Interviewer: What surface does the binder cover? The target is a DUF6922 domain-containing protein from Flavobacteriaceae, possibly just one domain of it.

Target sequence: MAKAINISEVFPKQAFWDMDCSRLSIERDKAIIIPRVLMTTNEASFSKDIAIVESVYNTNEIYSTLKETKERISNNVCRMVSKRYKKPTFLRYKF

Starting binder: NRKLSKRELAIRAFKKVAREKLGEEAEDYEEYAQAIEMLEKNSPEELTEEKLENMVEFMAKLLKNLAKGKFSVEFLRKKLRKAFEELVKENENQ

Folding the sequences together gives this model.
Amino acid sequence: MAKAINISEVFPKQAFWDMDCSRLSIERDKAIIIPRVLMTTNEASFSKDIAIVESVYNTNEIYSTLKETKERISNNVCRMVSKRYKKPTFLRYKF
Amino acid sequence: NRKLSKRELAIRAFKKVAREKLGEEAEDYEEYAQAIEMLEKNSPEELTEEKLENMVEFMAKLLKNLAKGKFSVEFLRKKLRKAFEELVKENENQ
Repeated sequence: MAKAINISEVFPKQAFWDMDCSRLSIERDKAIIIPRVLMTTNEASFSKDIAIVESVYNTNEIYSTLKETKERISNNVCRMVSKRYKKPTFLRYKF
Repeated sequence: NRKLSKRELAIRAFKKVAREKLGEEAEDYEEYAQAIEMLEKNSPEELTEEKLENMVEFMAKLLKNLAKGKFSVEFLRKKLRKAFEELVKENENQ
């Protein structure tokens, strides 16, 4: 059986400051969880932050979720993820 | 003047600290617009002390990215918390 995952112990609590983590589901709510964990990343912390997400989700889930999510994620994060997975770069905002 | 919500005060605190630490051009950055949009659109049903601490930590991380790492998260968190508390006090006195 898959291990039970406590979202607040795996992912930074501050990413979910506006909601109740106990109501989140790894499988149901990846469109929220994946971008929220990566929203505060930067070039210095990206390897650590993305590794946390990869401990729960596979690369295809991460890439496709970020490409399609309604959550606000920066173009810089999109570029870093696309580069890491060697996939086409996509942008969420045009500047 | 009407009493401002804690969300509105948090937005003002973020803007105040951003201007103080980065100057008026802080508003021109993508990360600033994203942070403001998130704060405006996300509305916690209840802003407990724990949720406030988490929100301030999240905002401090966004602000650190905006500042390109000039300041630690801990320093920015303290500045944001102080600015928020000052604004709450001012809001109560109006």

Designer: A patch of helices and loops. The binder's helix 3 lies along target Arg72, Ser74 and Phe95, helix 4 covers Gln14 and Thr40, and both reach Trp17 and Met39. Every structure and outcome here is computed, with no binding measurements behind it.

Interviewer: How does the first candidate, K21E/D28G/Q34E, fare?

Designer: Predicted binding is essentially unchanged, so the starting design remains the current lead. Positions 21 and 28 make no lasting target contact. In helix 3, position 34 trades target Ser74 for Tyr93 and Phe95, while hydrogen bonds to Asn75 and Arg36 disappear elsewhere. Gains and losses may cancel.

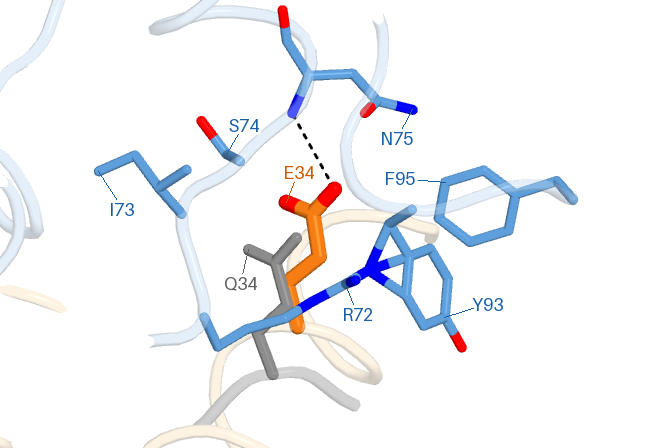
Q34E near target Ser74, Tyr93 and Phe95, with the old side chain gray, the new one orange and target residues blue. Each close-up shows one of several predicted models, with close polar atoms joined by dashes; the text goes by what most predictions agree on, which may be fewer bonds.

Interviewer: What about E30P/M55D/F58Q?

Designer: Predicted affinity falls sharply, and the binder has no reliable placement. In helix 4, Met55 and Phe58 normally cover target Trp17, with Phe58 also reaching Met39. Polar replacements probably suit that greasy surface poorly, and proline could disrupt helix 3, but the effects can't be separated.

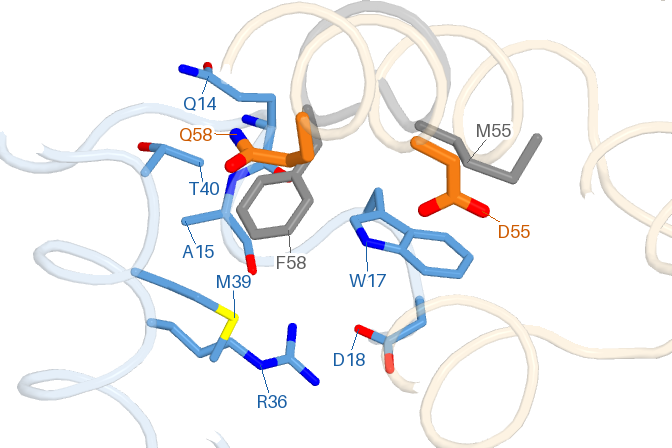
F58Q/M55D laid onto the earlier pose, near target Trp17, Met39 and Thr40.

Interviewer: And N54V?

Designer: It is predicted to bind far worse. The binder's Asn54 sits against target Lys13, Gln14 and Trp17, and with valine no convincing complex emerges. A side chain that branches so near the backbone may crowd this spot.

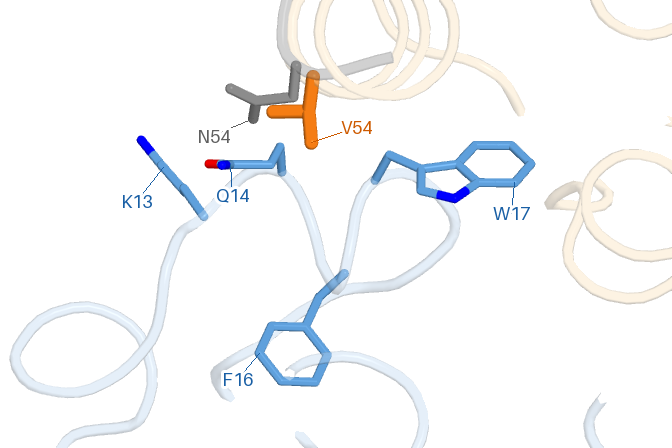
N54V beside target Lys13, Gln14 and Trp17.

Interviewer: What does Q34E/E50D/N54G do?

Designer: Predicted binding is improved, making this the current lead. Binder Glu34 keeps target Ser74, adds Tyr93 and hydrogen-bonds to the Asn75 backbone. Gly54 swaps side-chain packing for a backbone hydrogen bond to target Gln14, and position 50 loses a faint contact with Lys13. Glycine may let helix 4 settle closer, though no substitution can take sole credit.

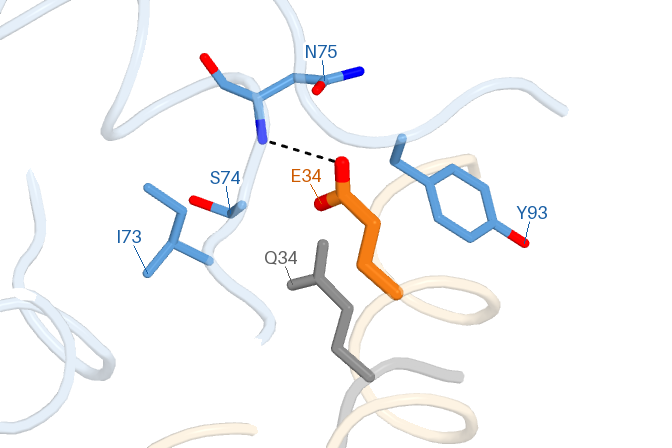
Q34E with target Ser74, Asn75 and Tyr93.

Interviewer: How does K41E compare?

Designer: Predicted affinity is much lower, and the binding mode becomes uncertain. Lys41, in the binder's helix 3, rests against target Arg72. An opposite charge there would seem attractive, so the contacts don't explain the loss.

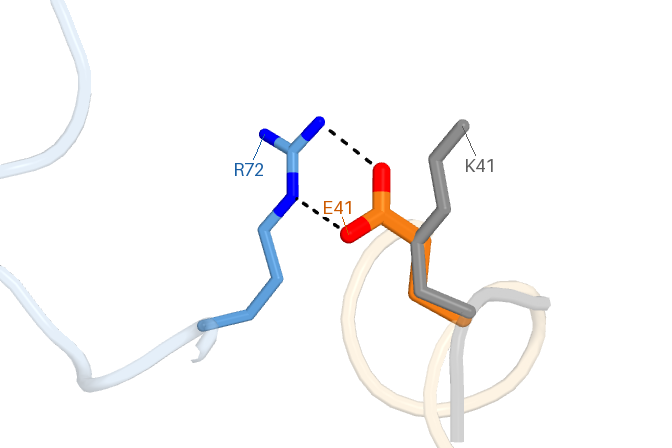
K41E next to target Arg72.

Interviewer: Next is E34N/E37R/M55G.

Designer: Predicted binding is reduced. The binder shifts, positions 34 and 37 disengage, and Gly55 only grazes target Trp17. Glu37's salt bridge to target Arg72 is gone, and arginine in its place could repel it, although that is only one of several changes.

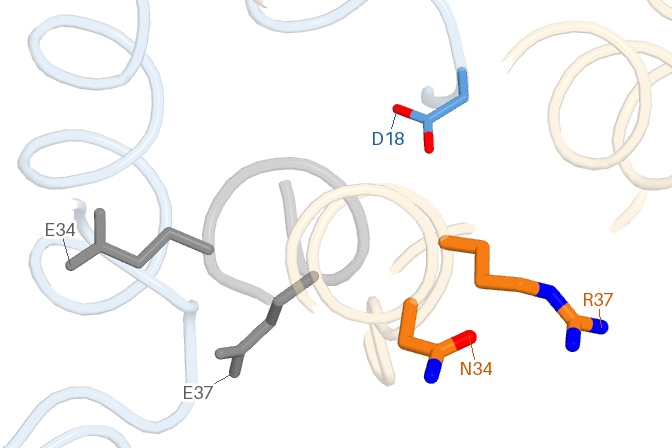
E34N/E37R, with the old binder laid onto the new pose and target Asp18 drawn.

Interviewer: And E37A alone?

Designer: Predicted affinity falls. Alanine still touches target Tyr93, but gives up both the packing and the salt bridge with Arg72. That suggests a negative charge matters at this position.

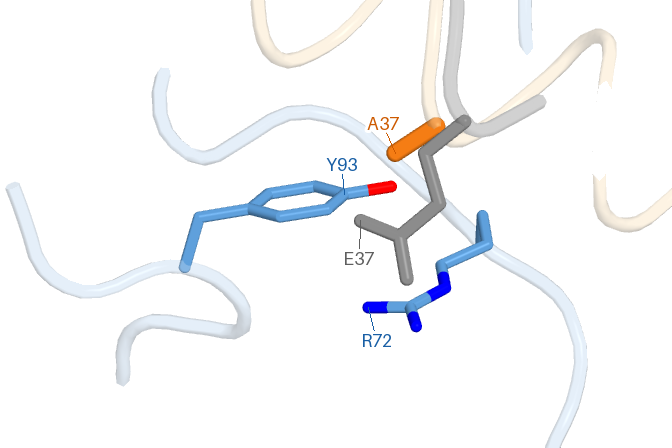
E37A facing target Arg72 and Tyr93.

Interviewer: What happens with E30G?

Designer: The candidate is predicted to bind much worse, with no dependable docking arrangement. The binder's Glu30 hydrogen-bonds to target Asn75, which a glycine has no side chain to do. Glycine may also loosen helix 3.

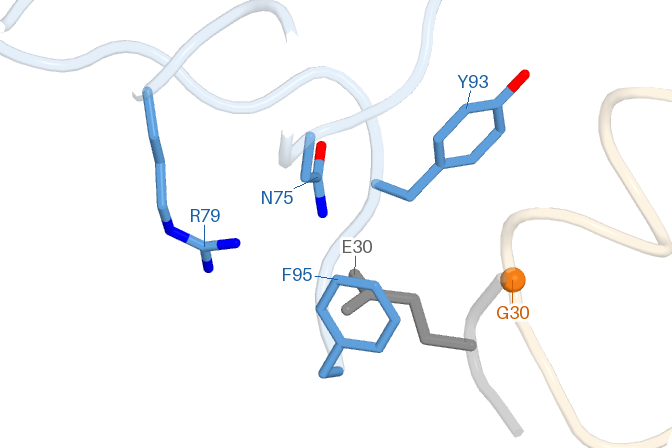
E30G near target Asn75, Arg79 and Phe95.

Interviewer: And with M55I?

Designer: Predicted affinity drops steeply. Both side chains lie against target Trp17, so the contacts offer no explanation. Perhaps flexible methionine fits the ring in a way that stiffer, branched isoleucine can't.

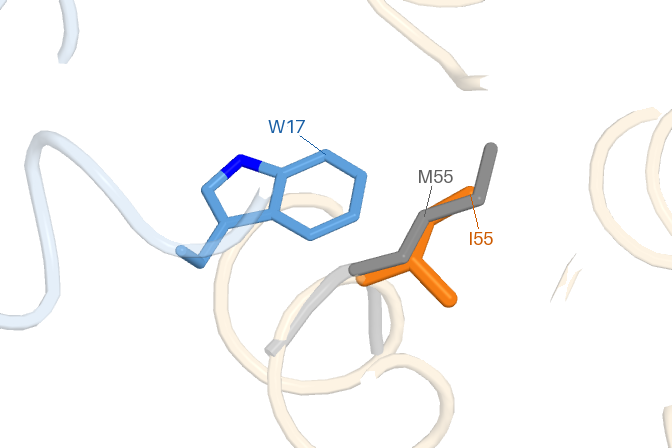
M55I against target Trp17.

Interviewer: How about E57L?

Designer: Predicted affinity is lower. This helix 4 position touches target Gln14 either way, leaving the cause unclear. Glutamate may simply suit a polar neighbor better than leucine does.

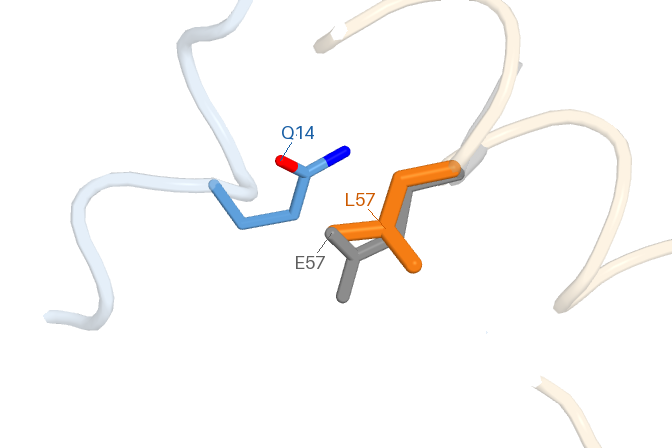
E57L beside target Gln14.

Interviewer: What follows from N42Y?

Designer: Predicted affinity rises, and it becomes the current lead. The binder's Asn42, at the end of helix 3, only brushes the target. Tyrosine nestles against target Arg36, Met39, Glu71 and Arg72, hydrogen-bonding to Glu71 and the Arg72 backbone. The ring seems to fill unused space, while its hydroxyl suits the polar surroundings.

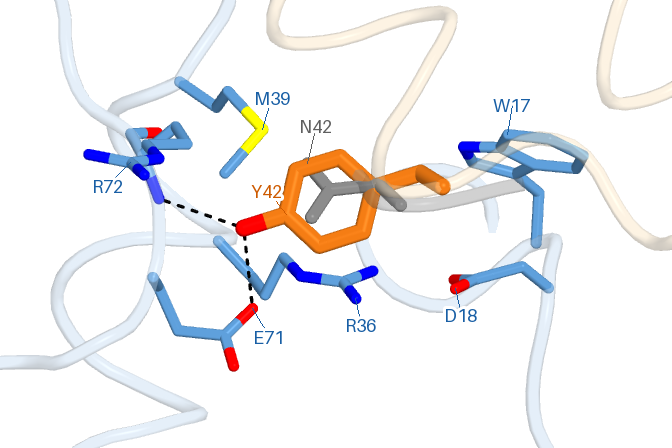
N42Y among target Arg36, Met39, Glu71 and Arg72.

Interviewer: Then A33L?

Designer: It is predicted to bind better and takes over as the current lead. Both residues meet target Phe95 from helix 3, but leucine presumably covers more of the ring. Binder Glu30 loses its hydrogen bond to target Asn75, so that bond appears dispensable here.

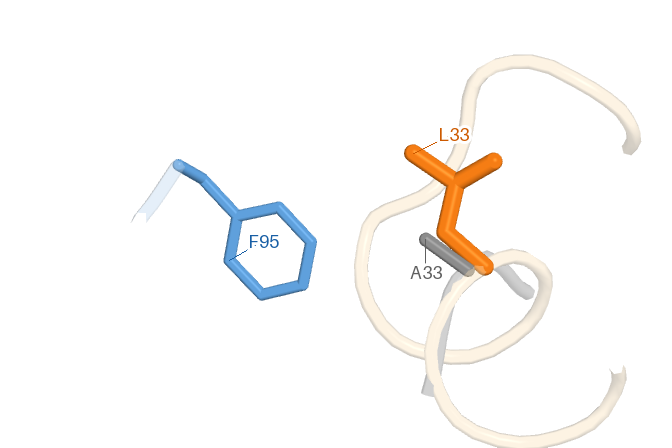
A33L against target Phe95.

Interviewer: What about M38I?

Designer: Predicted binding is greatly reduced. Met38 reaches from helix 3 to target Arg72, Ile73 and Ser74, whereas isoleucine meets only Met39. Binder Glu37 also loses its Arg72 packing and a hydrogen bond to Tyr93. Methionine's reach probably helps seat this stretch.

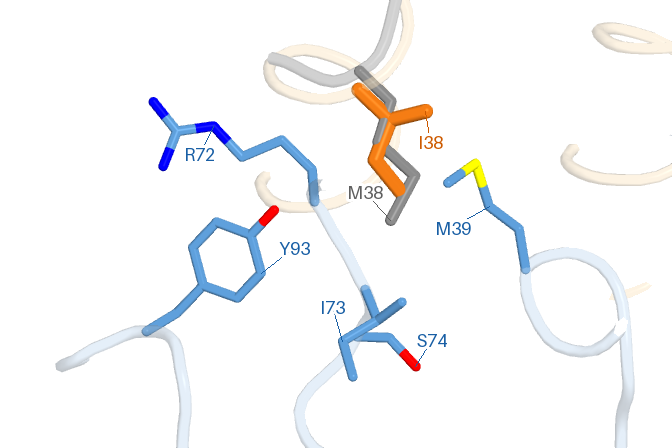
M38I near target Met39, Arg72, Ile73 and Ser74.

Interviewer: How does E57A/K61E/N65E fare?

Designer: Far worse in predicted binding, and the complex is poorly defined. All are helix 4 contacts: Glu57 with target Gln14, Lys61 with Thr40, and Asn65 through hydrogen bonds to target Asn42 and the Thr40 and Thr41 backbone. Glutamate can't donate hydrogen bonds as asparagine does, which may contribute.

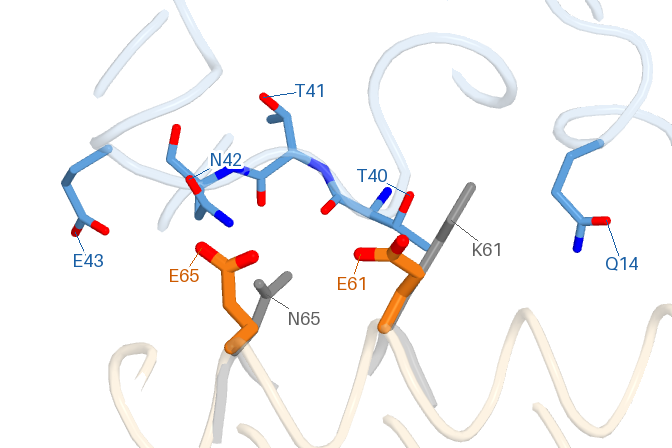
N65E/K61E laid onto the earlier pose, near target Thr40, Thr41 and Asn42.

Interviewer: And E37A/Y42F/G54Y?

Designer: Predicted affinity is far lower, with no trustworthy fit. The binder loses the charge that pairs with target Arg72 and the hydroxyl at 42, and gains bulk beside target Gln14. E37A is unfavorable alone, but the others' share is unknown.

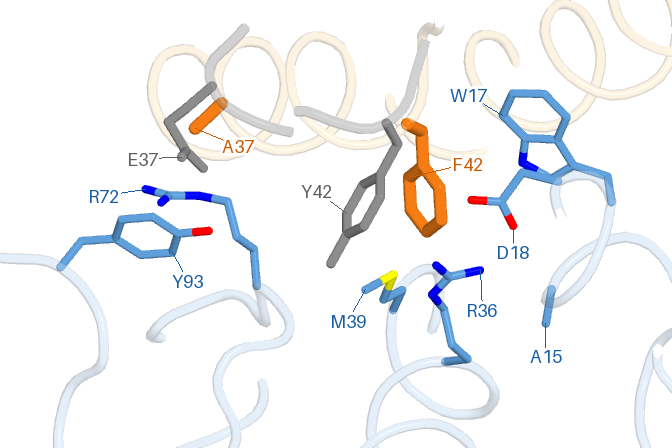
Y42F/E37A near target Arg36, Met39, Arg72 and Tyr93.

Interviewer: What does S43D do?

Designer: Predicted binding is sharply reduced. Serine, in the loop after helix 3, just skims target Trp17, and aspartate makes no stable contact. Binder Lys41 leaves target Arg72 and approaches the like-charged Arg36, while Tyr42 loses Met39. Despite new bonds from Glu30, an altered loop may unsettle the interface.

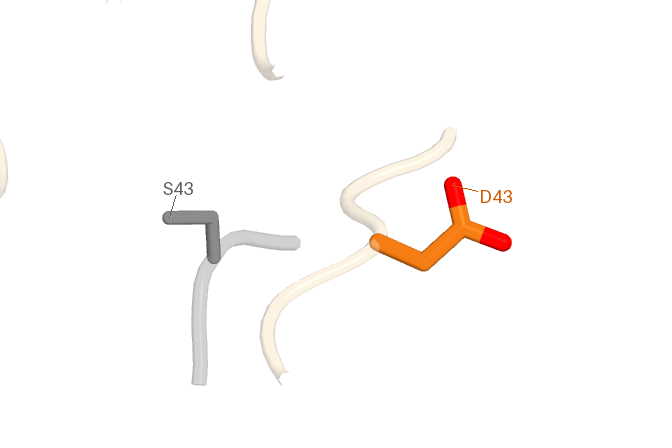
S43D, with the old binder laid onto the new pose and no target residue close enough to draw.

Interviewer: What about E34T/G54L/N65S?

Designer: Predicted affinity falls a long way. Thr34 lacks the hydrogen bond to target Asn75, and Ser65 keeps only the one to Thr41. Leu54 gains packing on target Lys13, Gln14 and Trp17 but loses the backbone bond. Together, the new contacts seem a poor exchange for that polar network.

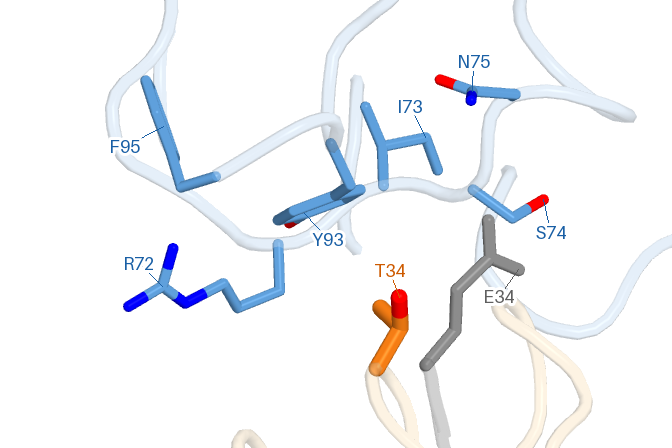
E34T near target Arg72, Ile73, Asn75 and Tyr93.

Interviewer: And E37D?

Designer: Predicted affinity is higher, so this becomes the current lead. Aspartate keeps the salt bridge to target Arg72 and the hydrogen bond to Tyr93. The contacts alone don't explain the gain, though a shorter side chain may sacrifice less freedom in making them.

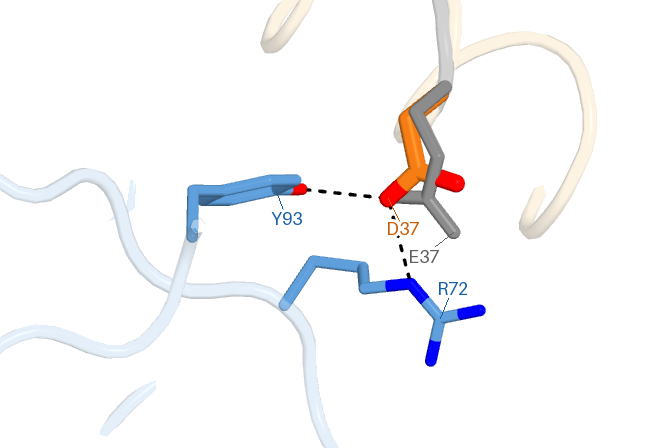
E37D with target Arg72 and Tyr93.

Interviewer: Which design is best overall?

Designer: That one, carrying A33L/Q34E/E37D/N42Y/E50D/N54G. It is predicted to bind far better than the start, with a confidently modelled interface.

Final sequence: NRKLSKRELAIRAFKKVAREKLGEEAEDYEEYLEAIDMLEKYSPEELTEDKLEGMVEFMAKLLKNLAKGKFSVEFLRKKLRKAFEELVKENENQ

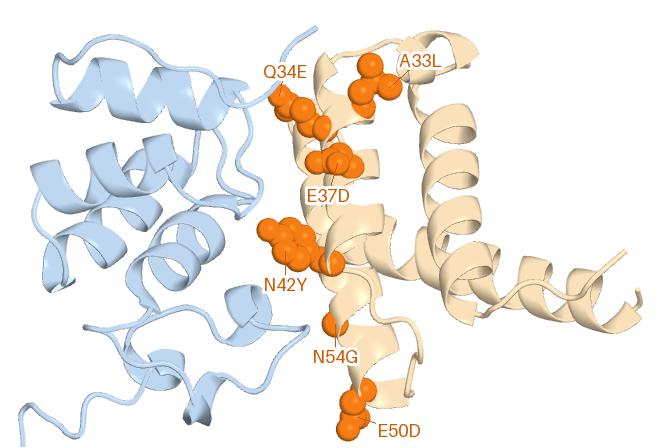
The final complex, with the target pale blue, the binder pale orange and side chains that differ from the start as orange spheres.

Interviewer: What does this target want from a binder?

Designer: On helix 3, the predictions favor leucine at 33 against target Phe95, an acid at 37 for Arg72, preferably aspartate, long methionine at 38, and tyrosine at 42 reaching Glu71. They also favor keeping Glu30, Lys41 and the loop's Ser43.

On helix 4, they favor Met55 and Phe58 over target Trp17, Glu57 beside Gln14, and Lys61 and Asn65 along Thr40. Binder Glu34 and Gly54 add hydrogen bonds, but the evidence for them, as for Phe58, Lys61 and Asn65, comes from combined substitutions.

The predictions argue against removing the charge at 37, isoleucine for either methionine, branched or bulky residues at 54, glycine at 30, and acids at 41 or 43.